The starting design, a 78-residue minibinder, sat against a Bacteroidota protein of the sugar phosphate isomerase/epimerase family, with its first strand paired along one of the target's strands.

Target sequence: MRVFPNDLPKDQDRNQTIEAIIKGLLELGDAAKGSKVSVLMESHGEVVSMEMLEKIMKAAEHPNVGLVWDIFNMWSVTKESPKEVYGKLHKYIRHTHIKDAKLVNGKEEYVFLGQGETPLAEAFTALQKGGYKGYYSFEWEKLWHPELAEPELALPDYPKAIMKYW

Starting binder: MRDDLKIAIRVISEEYGILGVFIDDDGVTVVTGPVSEDPDAPFFSINPEGSVILDPFDPDDSPELQRRVREFAAELLQ

Binder K6, A8, R10 and I12 made the backbone hydrogen bonds, while I7, I9 and V11 packed against a helical stretch of the target from P151 to I162. The binder's fifth strand and helix met a second surface around target L28, V37 and L40. All structures here were modelled, so every effect on binding is a prediction, not a measurement.

Each round edited the incumbent, the best binder so far. The first tried K6L with I9F and ranked about level, so neither edit was kept. Binder K6 had rested on target G134 and Y135, and I9 on target L155, Y158 and P159. The variant could not be placed reliably, leaving the fit of the larger ring unknown.

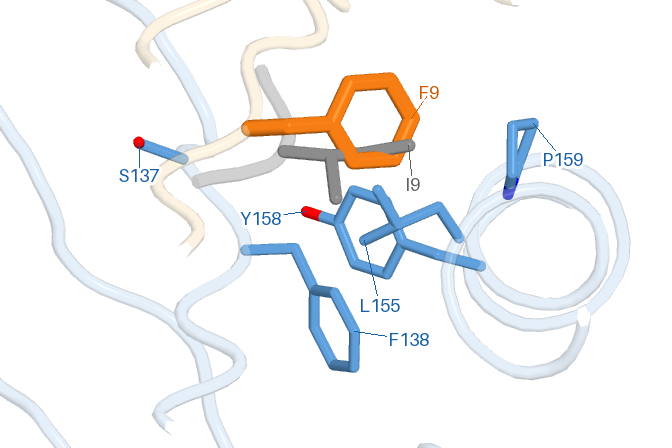
I9F beside target L155, Y158 and P159, with the old side chain gray, the new one orange and target residues blue. Dashes in these pictures mark polar contacts in a single prediction; only those that persist from model to model count as bonds in the text.

I7E with I9M ranked lower. Both isoleucines had packed on target Y158 and P159, and the new pose was uncertain. Burying a charge there would plausibly be costly, though the methionine may have contributed.

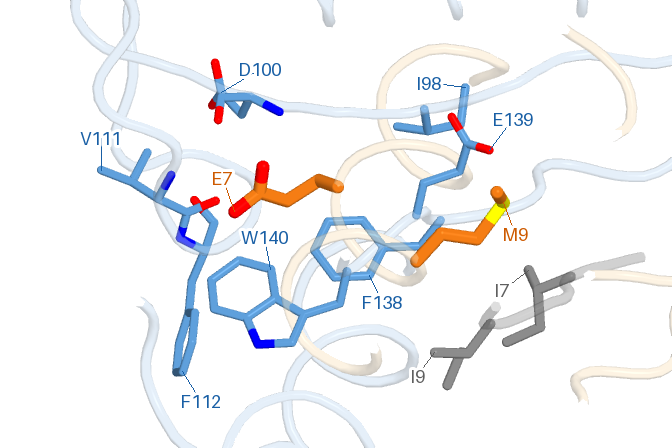
I7E and I9M laid onto the earlier pose, with target I98, F112, F138 and W140.

V52F with L54A, in the fifth strand, left the ranking essentially unchanged and was dropped. Phenylalanine kept the contact with target V37 and added a backbone hydrogen bond to target S38. Neither leucine nor alanine at binder position 54 engaged the target steadily.

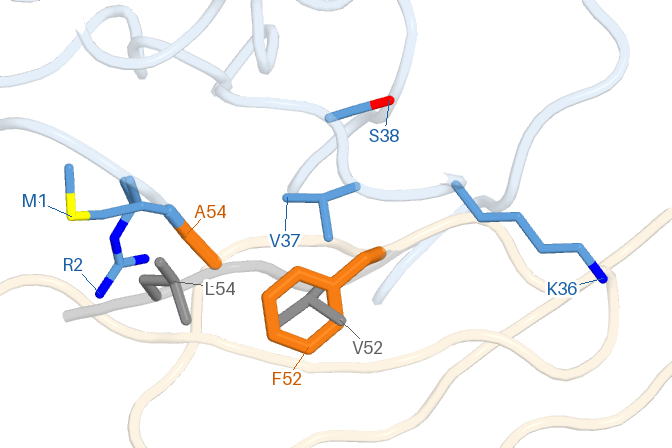
V52F and L54A with target K36, V37 and S38.

R2P with S62L was predicted to boost binding greatly, and this design became the incumbent. Proline, in the binder's opening loop, retained target M163 and added W166. In the helix, leucine reached target G24, where serine had lacked a steady partner. Both edits plausibly improved nonpolar packing, since proline sits well against aromatic rings and glycine leaves room for a leucine, but their shares could not be separated.

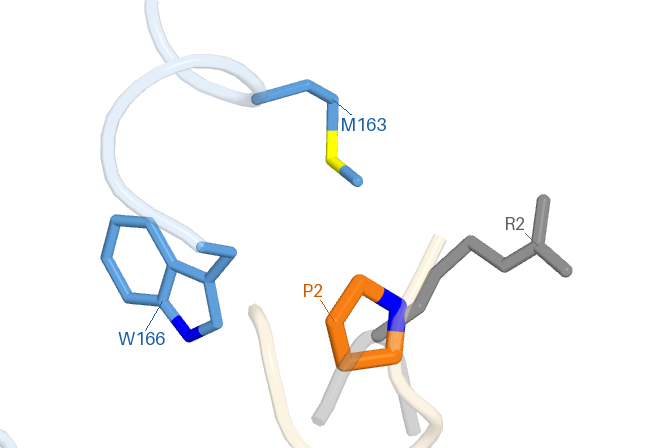
R2P beside target M163 and W166.

For the helix edits P59A and R70E, the predicted effect was negative. Binder position 59 only grazed the target either way, and position 70 stayed on target A31. Binder I53 and P56 lost target H97 and M41, respectively, suggesting an indirect cost.

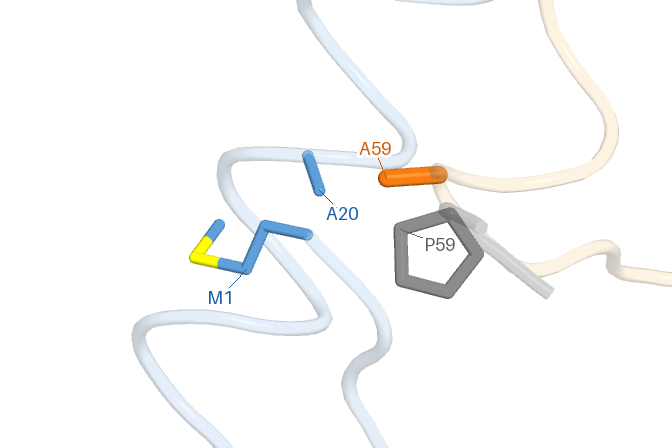
P59A with target M1 and A20, the old binder laid onto the new pose.

D38H alone ranked lower. Neither side chain at this loop position made lasting contact with the target, so the contacts offered no explanation.

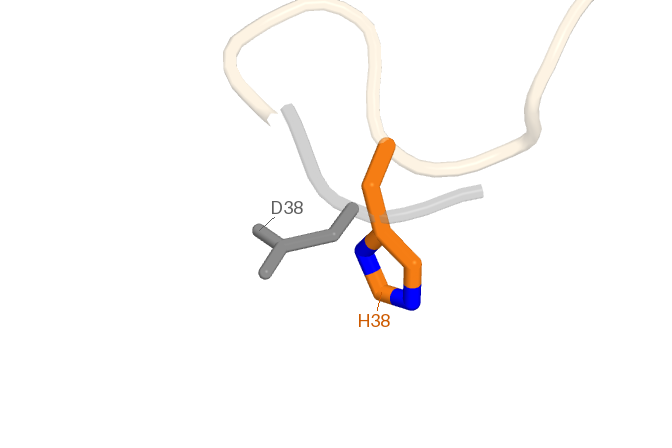
D38H, with no target residue near enough to draw.

V11L was predicted to diminish binding. Leucine kept target P151 and L155 and added W140, but binder P56 lost target M41 and V47. Leucine lacks valine's strand-favoring beta branch, which may have outweighed its extra reach.

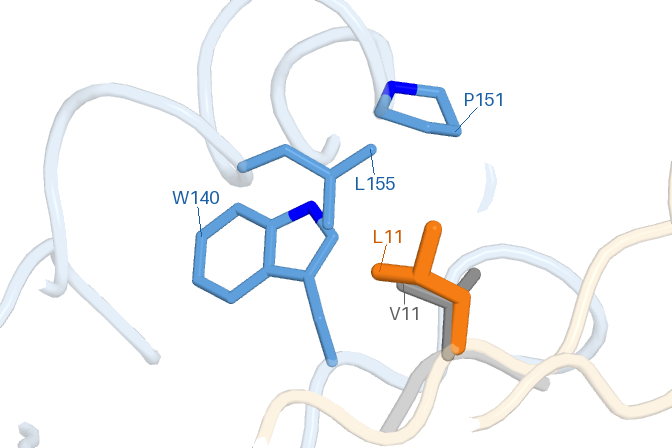
V11L among target W140, P151 and L155.

The loop edits D40L and F57W made no appreciable difference to the ranking and were set aside. Tryptophan extended the contact from target I21 to G24, while binder position 40 lost a glancing touch on target R2. Binder P56 again lost packing, perhaps cancelling any gain.

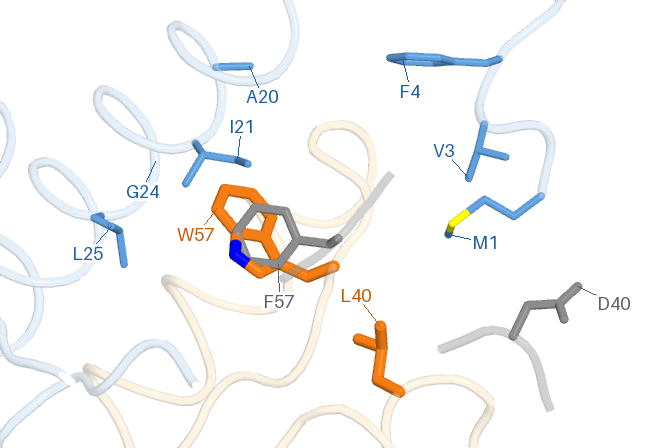
F57W and D40L with target F4, I21, G24 and L25.

N47L with L77E ranked alongside the incumbent, which stayed. In the fourth strand, leucine settled against target H95, which asparagine had only brushed, without evident benefit. Binder position 77, in the helix, had no steady partner before or after.

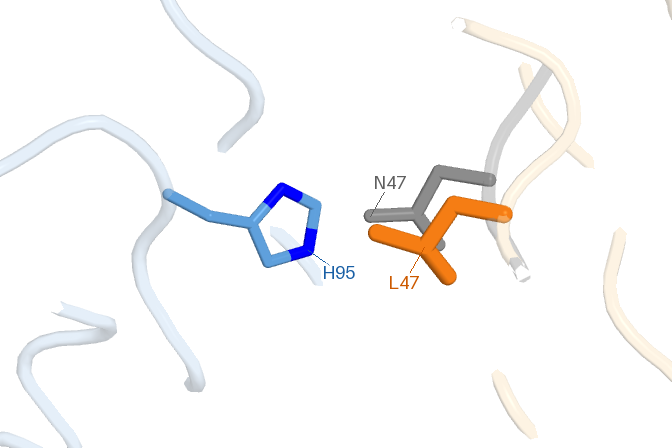
N47L beside target H95.

The predicted effect of D58M was strongly negative. The aspartate had only skimmed target V3 and F4, and methionine held no steady contact. Elsewhere, binder R10 and I53 lost packing on target E139 and H97. The aspartate may have helped shape the loop leading into the helix.

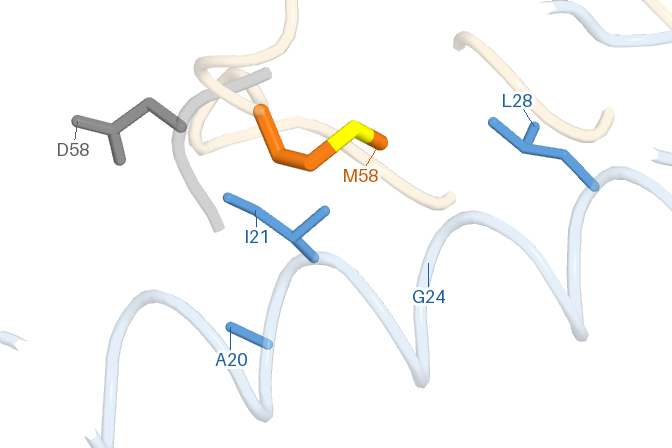
D58M with target A20, I21, G24 and L28, the old binder laid onto the new pose.

S51H ranked higher and was carried forward. This fifth-strand serine had touched target L40; histidine spanned both L40 and R94. Binder N47 also gained target H95 and Y135, although binder I53 and P56 lost some packing. The larger polar ring probably suited a site bordered by both hydrophobic and charged side chains.

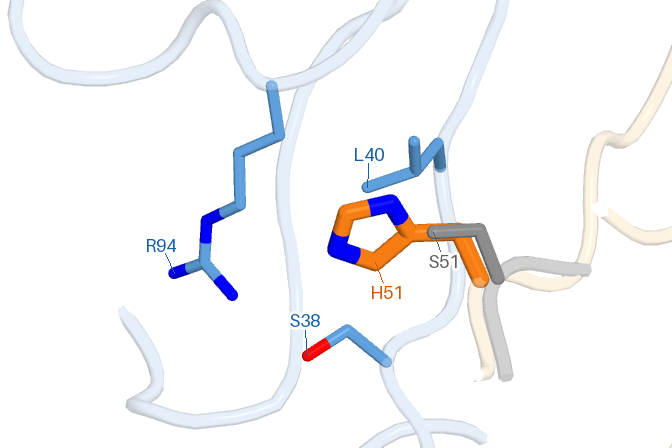
S51H with target S38, L40 and R94.

V11I with P56N had a positive predicted effect, and both entered the incumbent. Isoleucine added target W140 to P151 and L155, as leucine had, but preserved the beta branch. Asparagine met target F4 from a loop position where proline had by then no steady partner. Either edit could have supplied the gain.

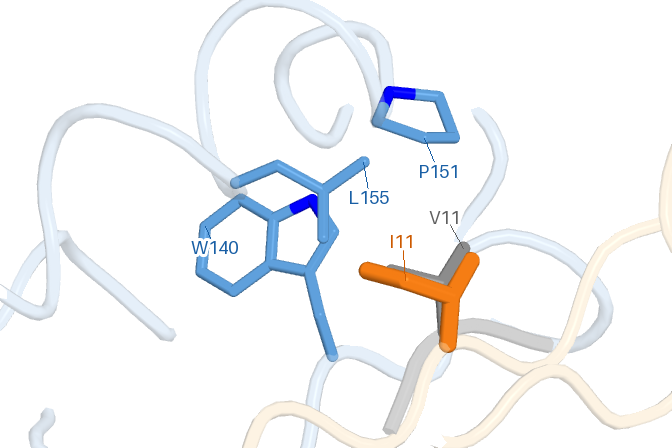
V11I among target W140, P151 and L155.

M1L was predicted to diminish binding sharply. Both side chains lay on target M163, but the salt bridge from binder D4 to target K133 disappeared, along with packing by binder V21 and V52. The branched leucine may have seated the terminus differently from the flexible methionine.

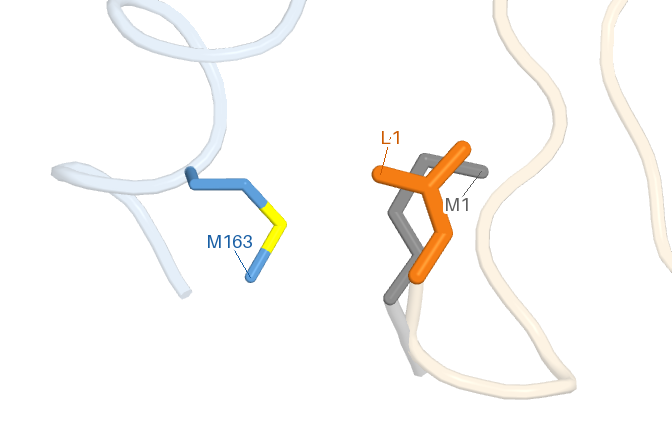
M1L beside target M163.

D38H with L77E ranked lower. Binder position 38 still lacked a partner, and glutamate brushed target G34 and S35 where leucine had brushed only G34. Binder L54 lost its backbone hydrogen bond to target E42. Given the earlier rounds, histidine was the likelier cause.

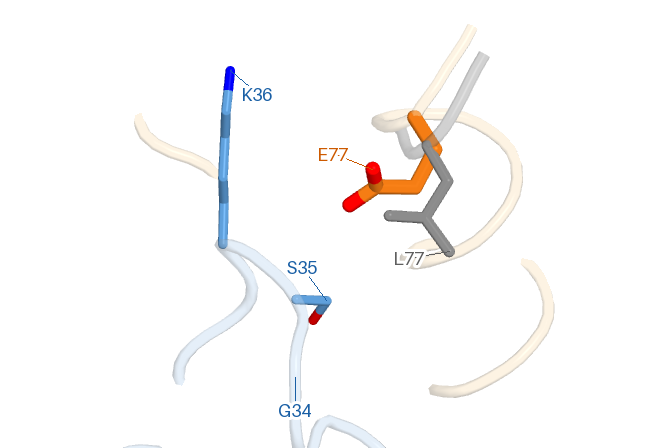
L77E near target G34, S35 and K36.

Combining M1L and D38H had a strongly negative predicted effect. Leucine stayed on target M163 and histidine remained unengaged, while binder I11, F43 and N47 lost target W140, W144 and Y135, respectively. Each edit had already been unfavorable alone.

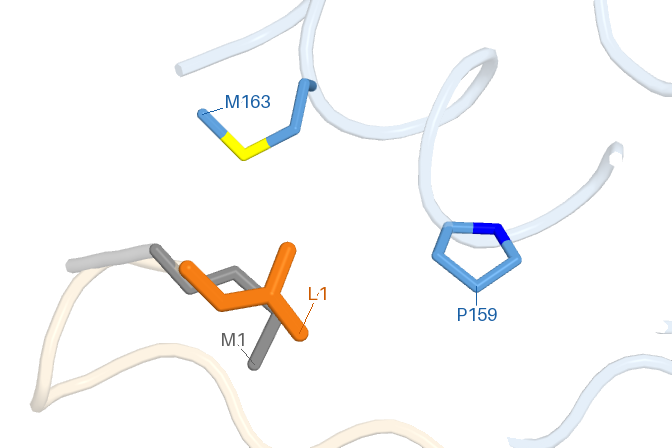
M1L with target P159 and M163.

I7N with F43I ranked far lower. Binder I7 had lain against target Y158, P159 and I162, and the loop residue F43 against target W144. No dependable pose emerged. A polar residue on that hydrophobic patch was a plausible liability, as with I7E, but so was losing the aromatic ring.

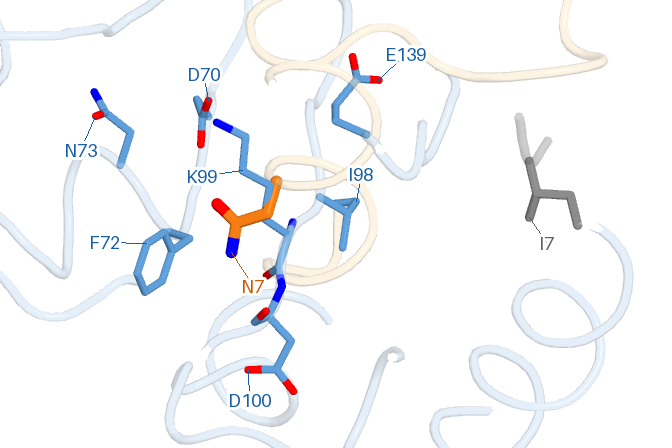
I7N laid onto the earlier pose, with target F72, I98, D100 and E139.

P2R with V52I was predicted to diminish binding substantially. Arginine still touched target M163 and W166. Isoleucine kept the backbone bonds to target S38 and L40 but shifted its packing from V39 to V37. Binder I11, F43 and N47 again lost their aromatic partners, suggesting a wider shift that either edit might have caused.

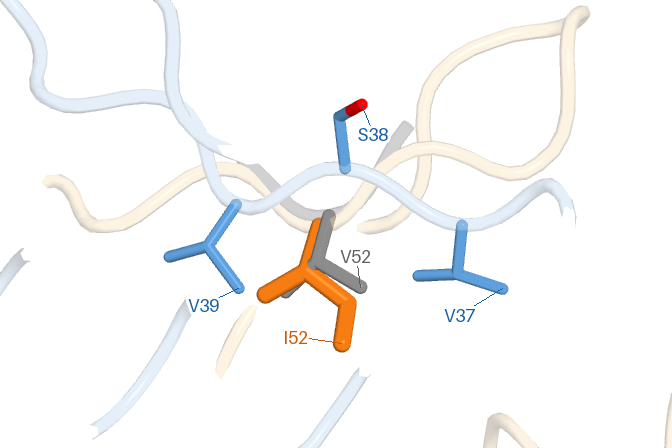
V52I beside target V37, S38 and V39.

For R10N with L54T, the predicted effect was negative. Asparagine preserved the strand pairing but traded the salt bridge with target E139 for hydrogen bonds to S137 and E139. Threonine lost the packing on target V39 and the backbone bond to E42. Both charge pairing and hydrophobic cover may have mattered.

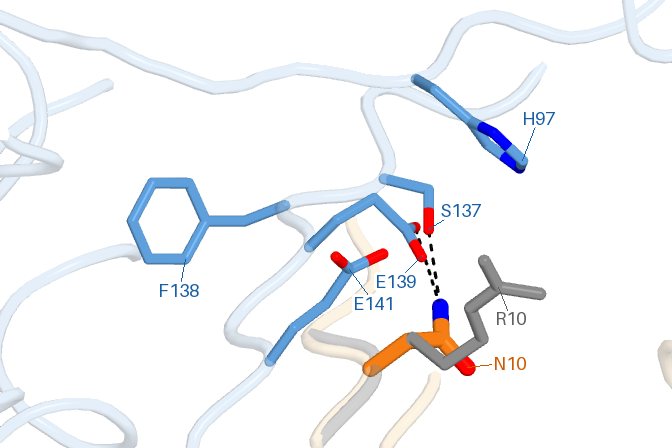
R10N with target S137, F138, E139 and E141.

The best design carried R2P, V11I, S51H, P56N and S62L. It ranked far higher than the start, and its interface was predicted with confidence.

Final binder: MPDDLKIAIRIISEEYGILGVFIDDDGVTVVTGPVSEDPDAPFFSINPEGHVILDNFDPDDLPELQRRVREFAAELLQ

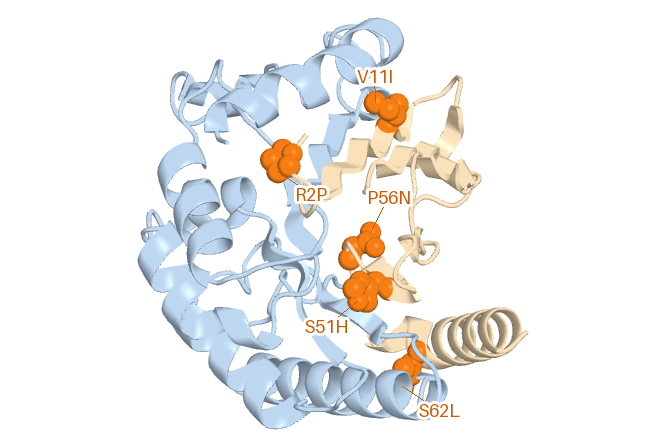
The final complex, with the target pale blue, the binder pale orange and side chains that differ from the start as orange spheres.

The predictions favored a binder that paired with two target strands: its first strand along target Y136 to W140, and its fifth along target S38 to E42. On the first, they favored hydrophobic, beta-branched side chains at binder positions 7, 9 and 11, with R10 facing the acidic target E139. On the fifth, they favored H51 against target L40 and R94, with nonpolar V52 and L54 over target V39. Around these strands, binder M1 and P2 covered target M163 and W166, while F57 and L62 offered hydrophobic surface to the target helix around G24. Many of these preferences rested on paired edits.

The clearest things to avoid, each tested alone, were leucine at binder position 1 or 11, histidine at 38 and methionine at 58; paired edits also argued against polar residues at 7. Added contact did not reliably improve predicted binding, and the predictions favored keeping the binder's loop aspartates D38 and D58 even where they scarcely met the target.